# A nanobody at a mixed hydrophobic and acidic site

How do you hold on to a surface that mixes greasy side chains with acidic ones? The hydrophobic groups favor being covered, but a carboxylate gives up its water only at a price. That is the problem posed by our target, a DUF5707 domain-containing protein from Streptomyces. Every structure and binding effect I describe is inferred by computation, and none has been observed at the bench.

Here is the target: MAHSAARYAAPDGDRSGSLTFTTDVKVSSGIKDVKVLAWPANSTFAKKGLTAKDMAAVDSAVCKPSGEDTVRCTYSATVTRADAEASPRGLWHVAVLATAKDGETTLDTKAADFTVA

And here is the starting nanobody: QVQLVESGGGLVQAGDSLRLSCAASGRTFGLSAIGWFRQALGKEREFVAVIFRVGGDTYYTDSVKGRFTISRDNAKNTVYLQMNSLKPEDTAVYYCARTVNLDYPGYPDPGKYQYWGQGTQVTVSS

Predicted starting complex, target first:
Amino acid sequence: MAHSAARYAAPDGDRSGSLTFTTDVKVSSGIKDVKVLAWPANSTFAKKGLTAKDMAAVDSAVCKPSGEDTVRCTYSATVTRADAEASPRGLWHVAVLATAKDGETTLDTKAADFTVA
Amino acid sequence: QVQLVESGGGLVQAGDSLRLSCAASGRTFGLSAIGWFRQALGKEREFVAVIFRVGGDTYYTDSVKGRFTISRDNAKNTVYLQMNSLKPEDTAVYYCARTVNLDYPGYPDPGKYQYWGQGTQVTVSS
């Protein structure tokens, strides 16, 4: 994964917040799926380790062509006040599981970071 | 927006089986989980079962272990509660609930869940 970036905006008044993540994925065989998970650094998975199997039920990003053998993938979620209040404060990581069309997978458990203040 | 819709409740006899469904919509982030709670008339809402999205772990209250099974169909974004060997004591309104980030071991606490369905009545006659 290259050019990974995450942006968290907390809810403000009546306006919902957001989490947006973007990354570039280059795979010569092509991309079948890109799963994205935001997870708190102070969680069970920091010690246990986050695996590809753990991400089986995780949402996929929307990917669009961006040059030769490259896709740009975007994941976004609305953050309600309830979501923000339930979210641990501090450092969060964004994990990315890319699955190529030939079945090969690549997991980066810390492709980007963001902070929940 | 997150929405949860329960279905599958009804009137059954002791010893029967029933499957509840919780159709979930809306995207969440984090280590979310979907749980089932129940509330019998005149009692507090109590934990029944939970399934975690990341890792897929499941947990049950002791009184339903071996009789109830929680499962998920990711393609349909639906969580099921299969209830076997039903007893009159299982009579309650059953609610599904979702959290965006559930801290271990907070899963039995209804206060940890931000989104709730409308409930479906299960009545088990003797």

Numbering is sequential along each chain and follows no antibody scheme. Each round makes one change to the best design so far, which at first is this starting nanobody.

## CDR3 and the target's helix

We begin with Y115→K. The binder's tyrosine hydrogen-bonds to target T80 and D83 and rests against D83. The predicted binding call is no change. Lysine finds no lasting partner, even with an acid nearby, while binder L31 picks up target L37. Perhaps the tyrosine's bonds are worth little more than bonds to water.

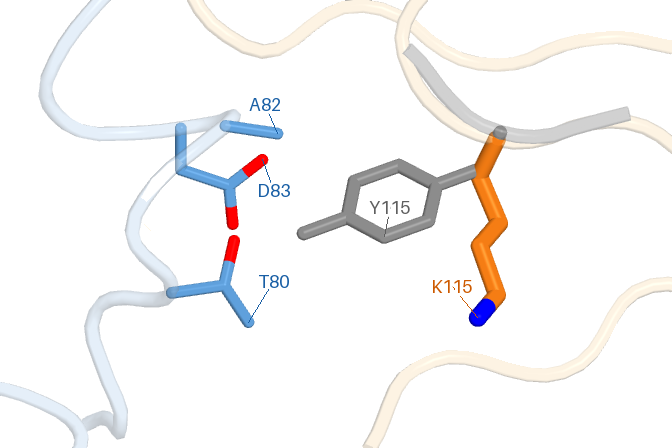
Y115→K near target T80, A82 and D83, with the old side chain gray, the new one orange and target residues blue. These views use one predicted model apiece and draw its polar contacts as dashes; the description keeps to bonds found in a majority of the models.

Next, Y115→V replaces that same partner of T80 and D83 with a small hydrophobic residue. This change is computed to be neutral for binding. Valine also keeps no regular contact. With two such different replacements tolerated, the tyrosine looks dispensable, and we stay with the starting design.

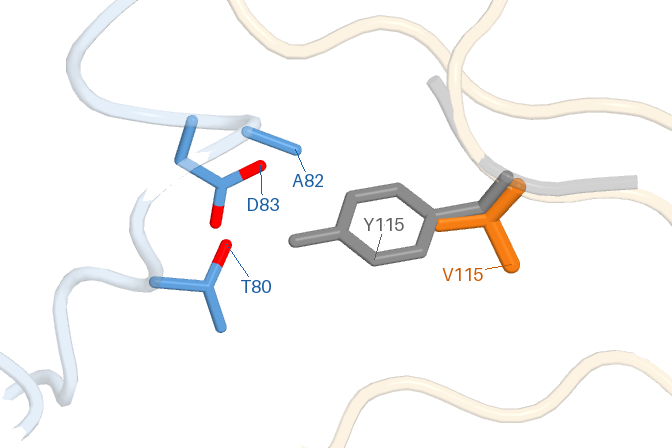
Y115→V with target T80, A82 and D83.

Binder V100 also leans on target D83. If V100→N is tested, it should come out level with the best design so far. Asparagine trades the packing for a hydrogen bond to D83, and binder L31 again reaches target L37. The new bond may only repay the cost of shedding water.

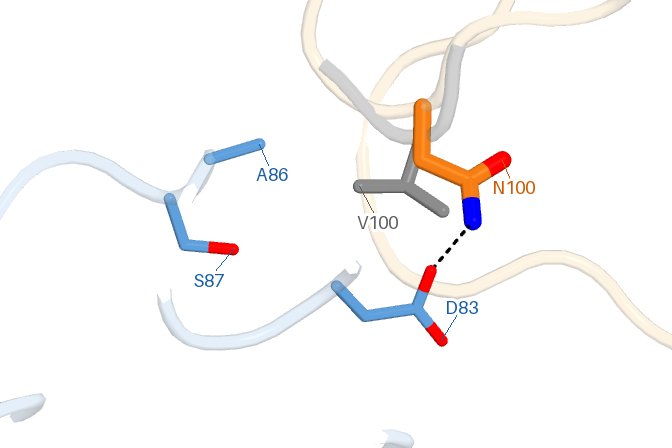
V100→N with target D83, A86 and S87.

## CDR1 and the hydrophobic patch

Here we examine F29→W, at a binder ring that nestles against target L19, V79 and W92. Predicted binding is unaffected. Tryptophan keeps those partners and adds target Y8, A77, D83 and F114. I infer that phenylalanine already covers the part of the patch that matters.

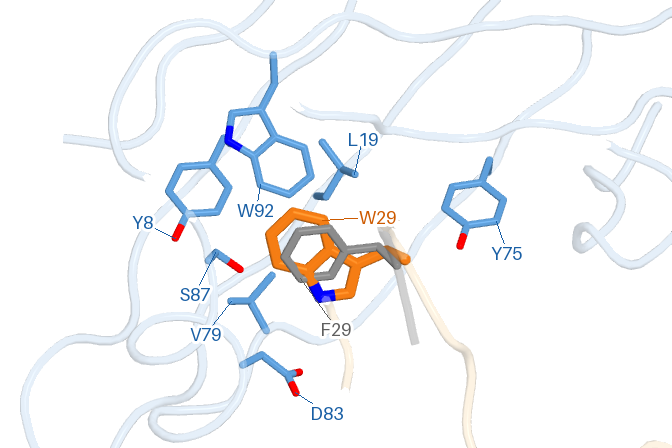
F29→W among target Y8, L19, Y75, V79, D83, S87 and W92.

Next door is G30→R, where the binder's glycine only grazes target L37, A38 and W92. The computed call is a large loss. The complex no longer settles into a trustworthy arrangement, so I have no new contacts to describe. Probably the loop lies too close to the target to fit a long, charged side chain, or it needs glycine's backbone freedom.

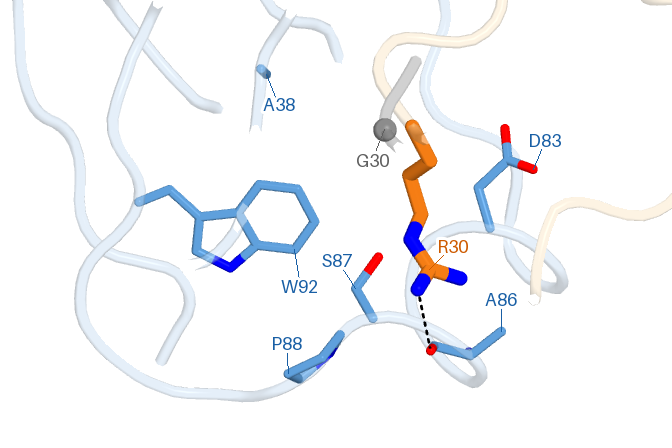
G30→R with target A38, D83, A86, S87, P88 and W92.

## CDR2 and the CDR1 backbone

Binder R53 lies against target A57 and forms a salt bridge with D59. R53→D reverses its charge, and the change is predicted to be neutral for binding. Aspartate merely brushes target D54 and A57, while binder N101 gains contact with target W92. The salt bridge apparently contributes little overall.

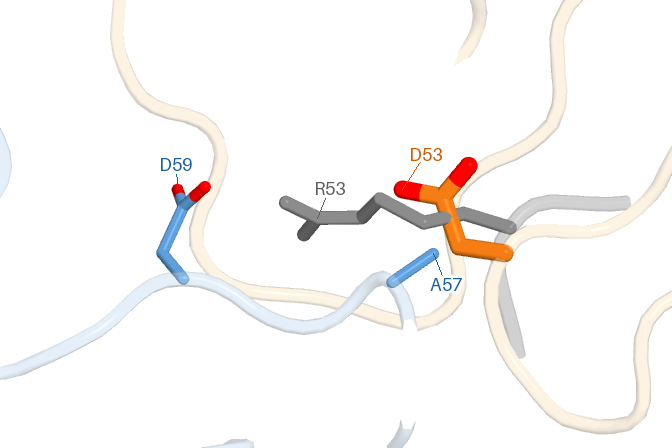
R53→D with target A57 and D59.

Binder T28 hydrogen-bonds to target Y75 through its backbone. If T28→G is tested, it should finish even with the best design so far. Glycine keeps the bond, as you might expect of an interaction that uses no binder side chain.

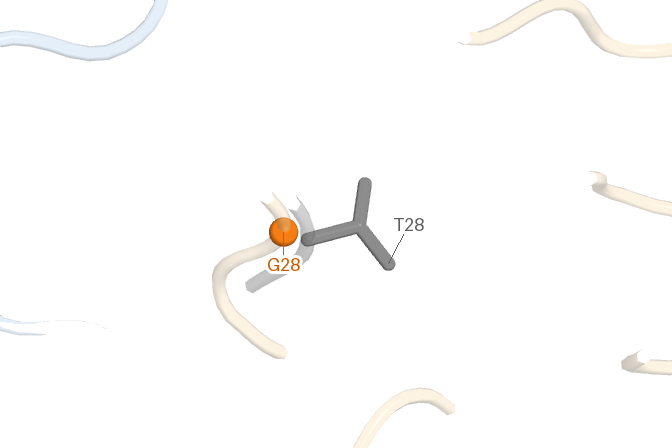
T28→G, with no target residue near enough to be drawn.

Now consider G55→Y, where the binder's glycine makes a backbone-to-backbone hydrogen bond with target D54. Modelled binding is essentially unaltered. Tyrosine preserves that bond, lies against target F45, K48, G49 and D54, and hydrogen-bonds to the G49 backbone. There is evidently room here, though the contacts do not explain why filling it earns nothing.

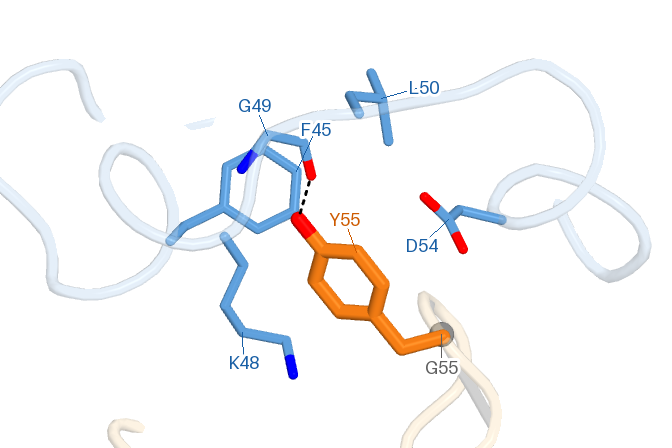
G55→Y with target F45, K48, G49, L50 and D54.

T28→F puts a ring on the binder residue whose backbone bonds to target Y75. The predicted call is no change. Phenylalanine retains that bond and adds no other, so this position seems to work through its main chain. None of our changes so far is carried forward.

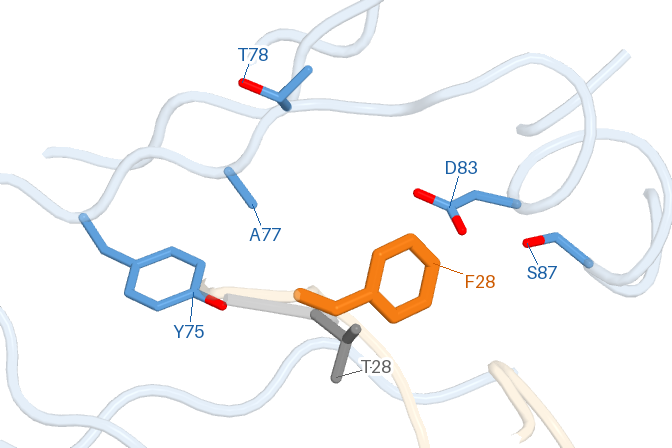
T28→F with target Y75, A77, T78, D83 and S87.

With R53→T we again replace the binder arginine that touches target A57 and pairs with D59. This change helps predicted binding. Threonine gives up the salt bridge and settles against A57 and V58. A compact, uncharged side chain with a methyl group plausibly suits these small hydrophobic residues better than arginine or aspartate does. T53 becomes part of the best design so far.

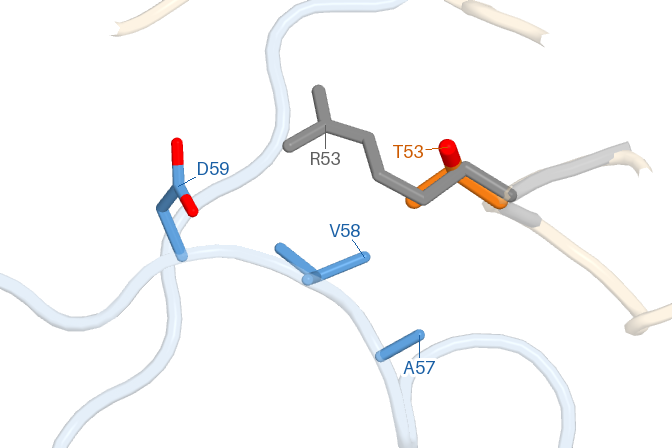
R53→T with target A57, V58 and D59.

## Loop positions outside the contact surface

Binder P110, in CDR3, has no persistent contact with the target. If P110→A is tested, it should come out ahead of the best design so far. Alanine makes no steady contact either, so the contacts cannot explain this. Releasing proline's backbone constraint might let the loop sit more comfortably. We carry A110 forward along with T53.

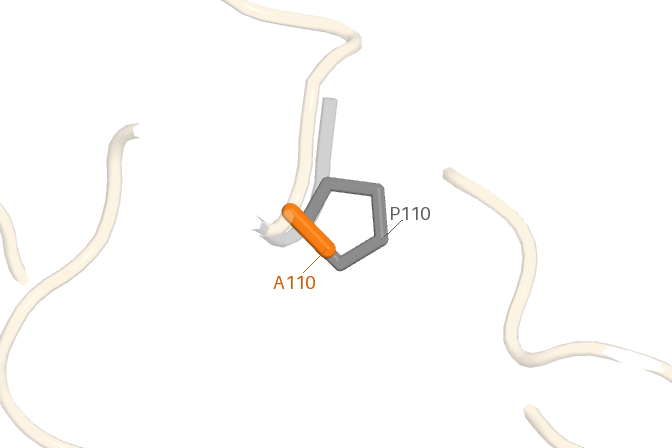
P110→A, with no target residue near enough to be drawn.

Here we examine S32→N, at a binder CDR1 residue that likewise has no persistent contact. Predicted binding is diminished. Asparagine finds no target partner, and again the contacts offer no explanation. The larger side chain could disturb the loop's shape, and we keep serine.

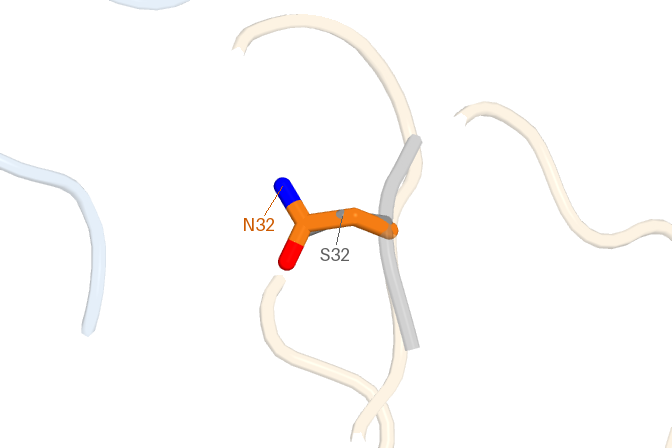
S32→N, with no target residue near enough to be drawn.

## Contact side chains across the loops

In CDR3, V100→R replaces the binder valine resting on target D83. The computed binding call is a loss. Yet arginine packs against D83, forms a salt bridge with it and hydrogen-bonds to the backbone of target T78, while binder R27 gains contact with target A77. Since the smaller, uncharged asparagine is tolerated, I suspect that accommodating a long, charged group costs more than these bonds return. Valine stays.

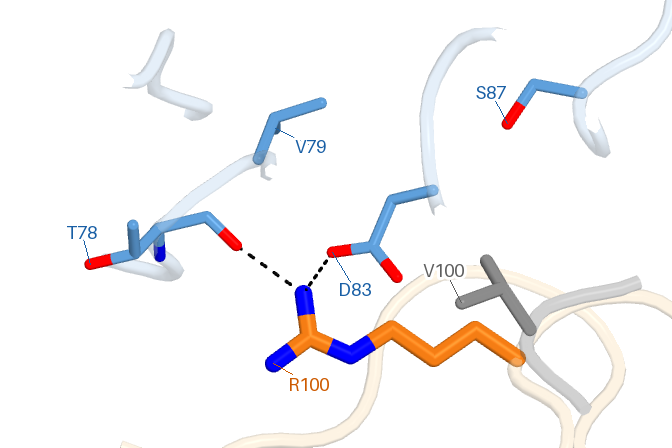
V100→R with target T78, V79, D83 and S87.

In CDR2, T53→W enlarges the binder residue that sits against target A57 and V58. This change is expected to hurt binding. Tryptophan touches A57 and hydrogen-bonds to its backbone but loses V58, while binder R27 forms a salt bridge with target D59. Of the residues tried here, only threonine packs against V58, which suggests that fit matters more than bulk. We keep threonine.

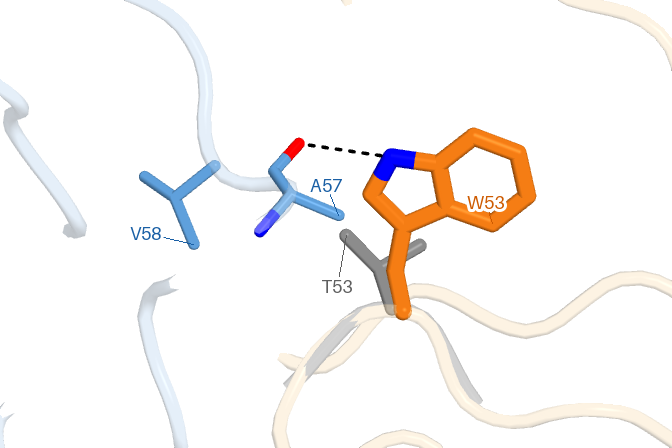
T53→W with target A57 and V58.

In CDR1, F29→Y adds a hydroxyl to the binder ring, which now touches target L19, A38, V79 and W92. If tested, it should come out level with the best design so far. Tyrosine packs against target L19, A77, V79, D83 and W92, and hydrogen-bonds to S87 and the D83 backbone. It also takes over a backbone bond to target A38 from binder G30.

Elsewhere, binder L31 gains target W39, binder N101 moves from target P88 to W92, and binder D103 bonds to target T44. These rearrangements seem to balance out. All three aromatic residues cover L19, V79 and W92, which may be why they fare alike, and phenylalanine stays.

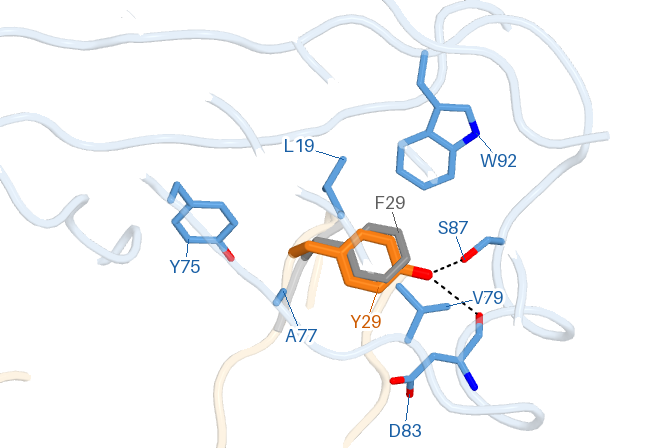
F29→Y among target L19, Y75, A77, V79, D83, S87 and W92.

## The whole interface

The best design overall carries R53→T and P110→A. It is predicted to bind better than the starting nanobody, with moderate confidence in the modelled interface.

Its sequence is: QVQLVESGGGLVQAGDSLRLSCAASGRTFGLSAIGWFRQALGKEREFVAVIFTVGGDTYYTDSVKGRFTISRDNAKNTVYLQMNSLKPEDTAVYYCARTVNLDYPGYPDAGKYQYWGQGTQVTVSS

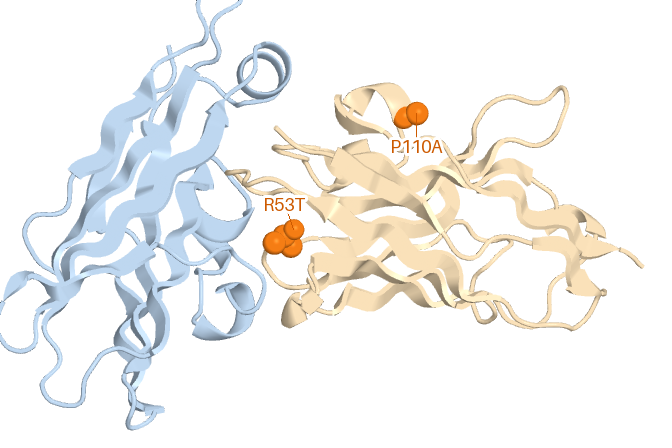
The final complex, with the target pale blue, the binder pale orange and the side chains that differ from the start as orange spheres.

So what does this target want? In CDR1, the predictions favor an aromatic ring at binder position 29, over target L19, V79 and W92. They favor glycine at 30, whose backbone bonds to target A38, and serine over asparagine at 32. In CDR2, they favor compact threonine at 53, against target A57 and V58. In CDR3, they favor a modest, uncharged side chain at 100 and, away from the contact surface, alanine over proline at 110.

Binder positions 28 and 55 supply backbone bonds to target Y75 and D54 and accept the side chains tried, while position 115 tolerates losing its contacts. Binder L31 and V54 add hydrophobic packing around target F45, though neither is varied here.

The predictions argue against arginine at 30 above all, and also against arginine at 100 and tryptophan at 53. On this surface they favor close fit, and an extra salt bridge or a larger footprint does not by itself improve predicted binding.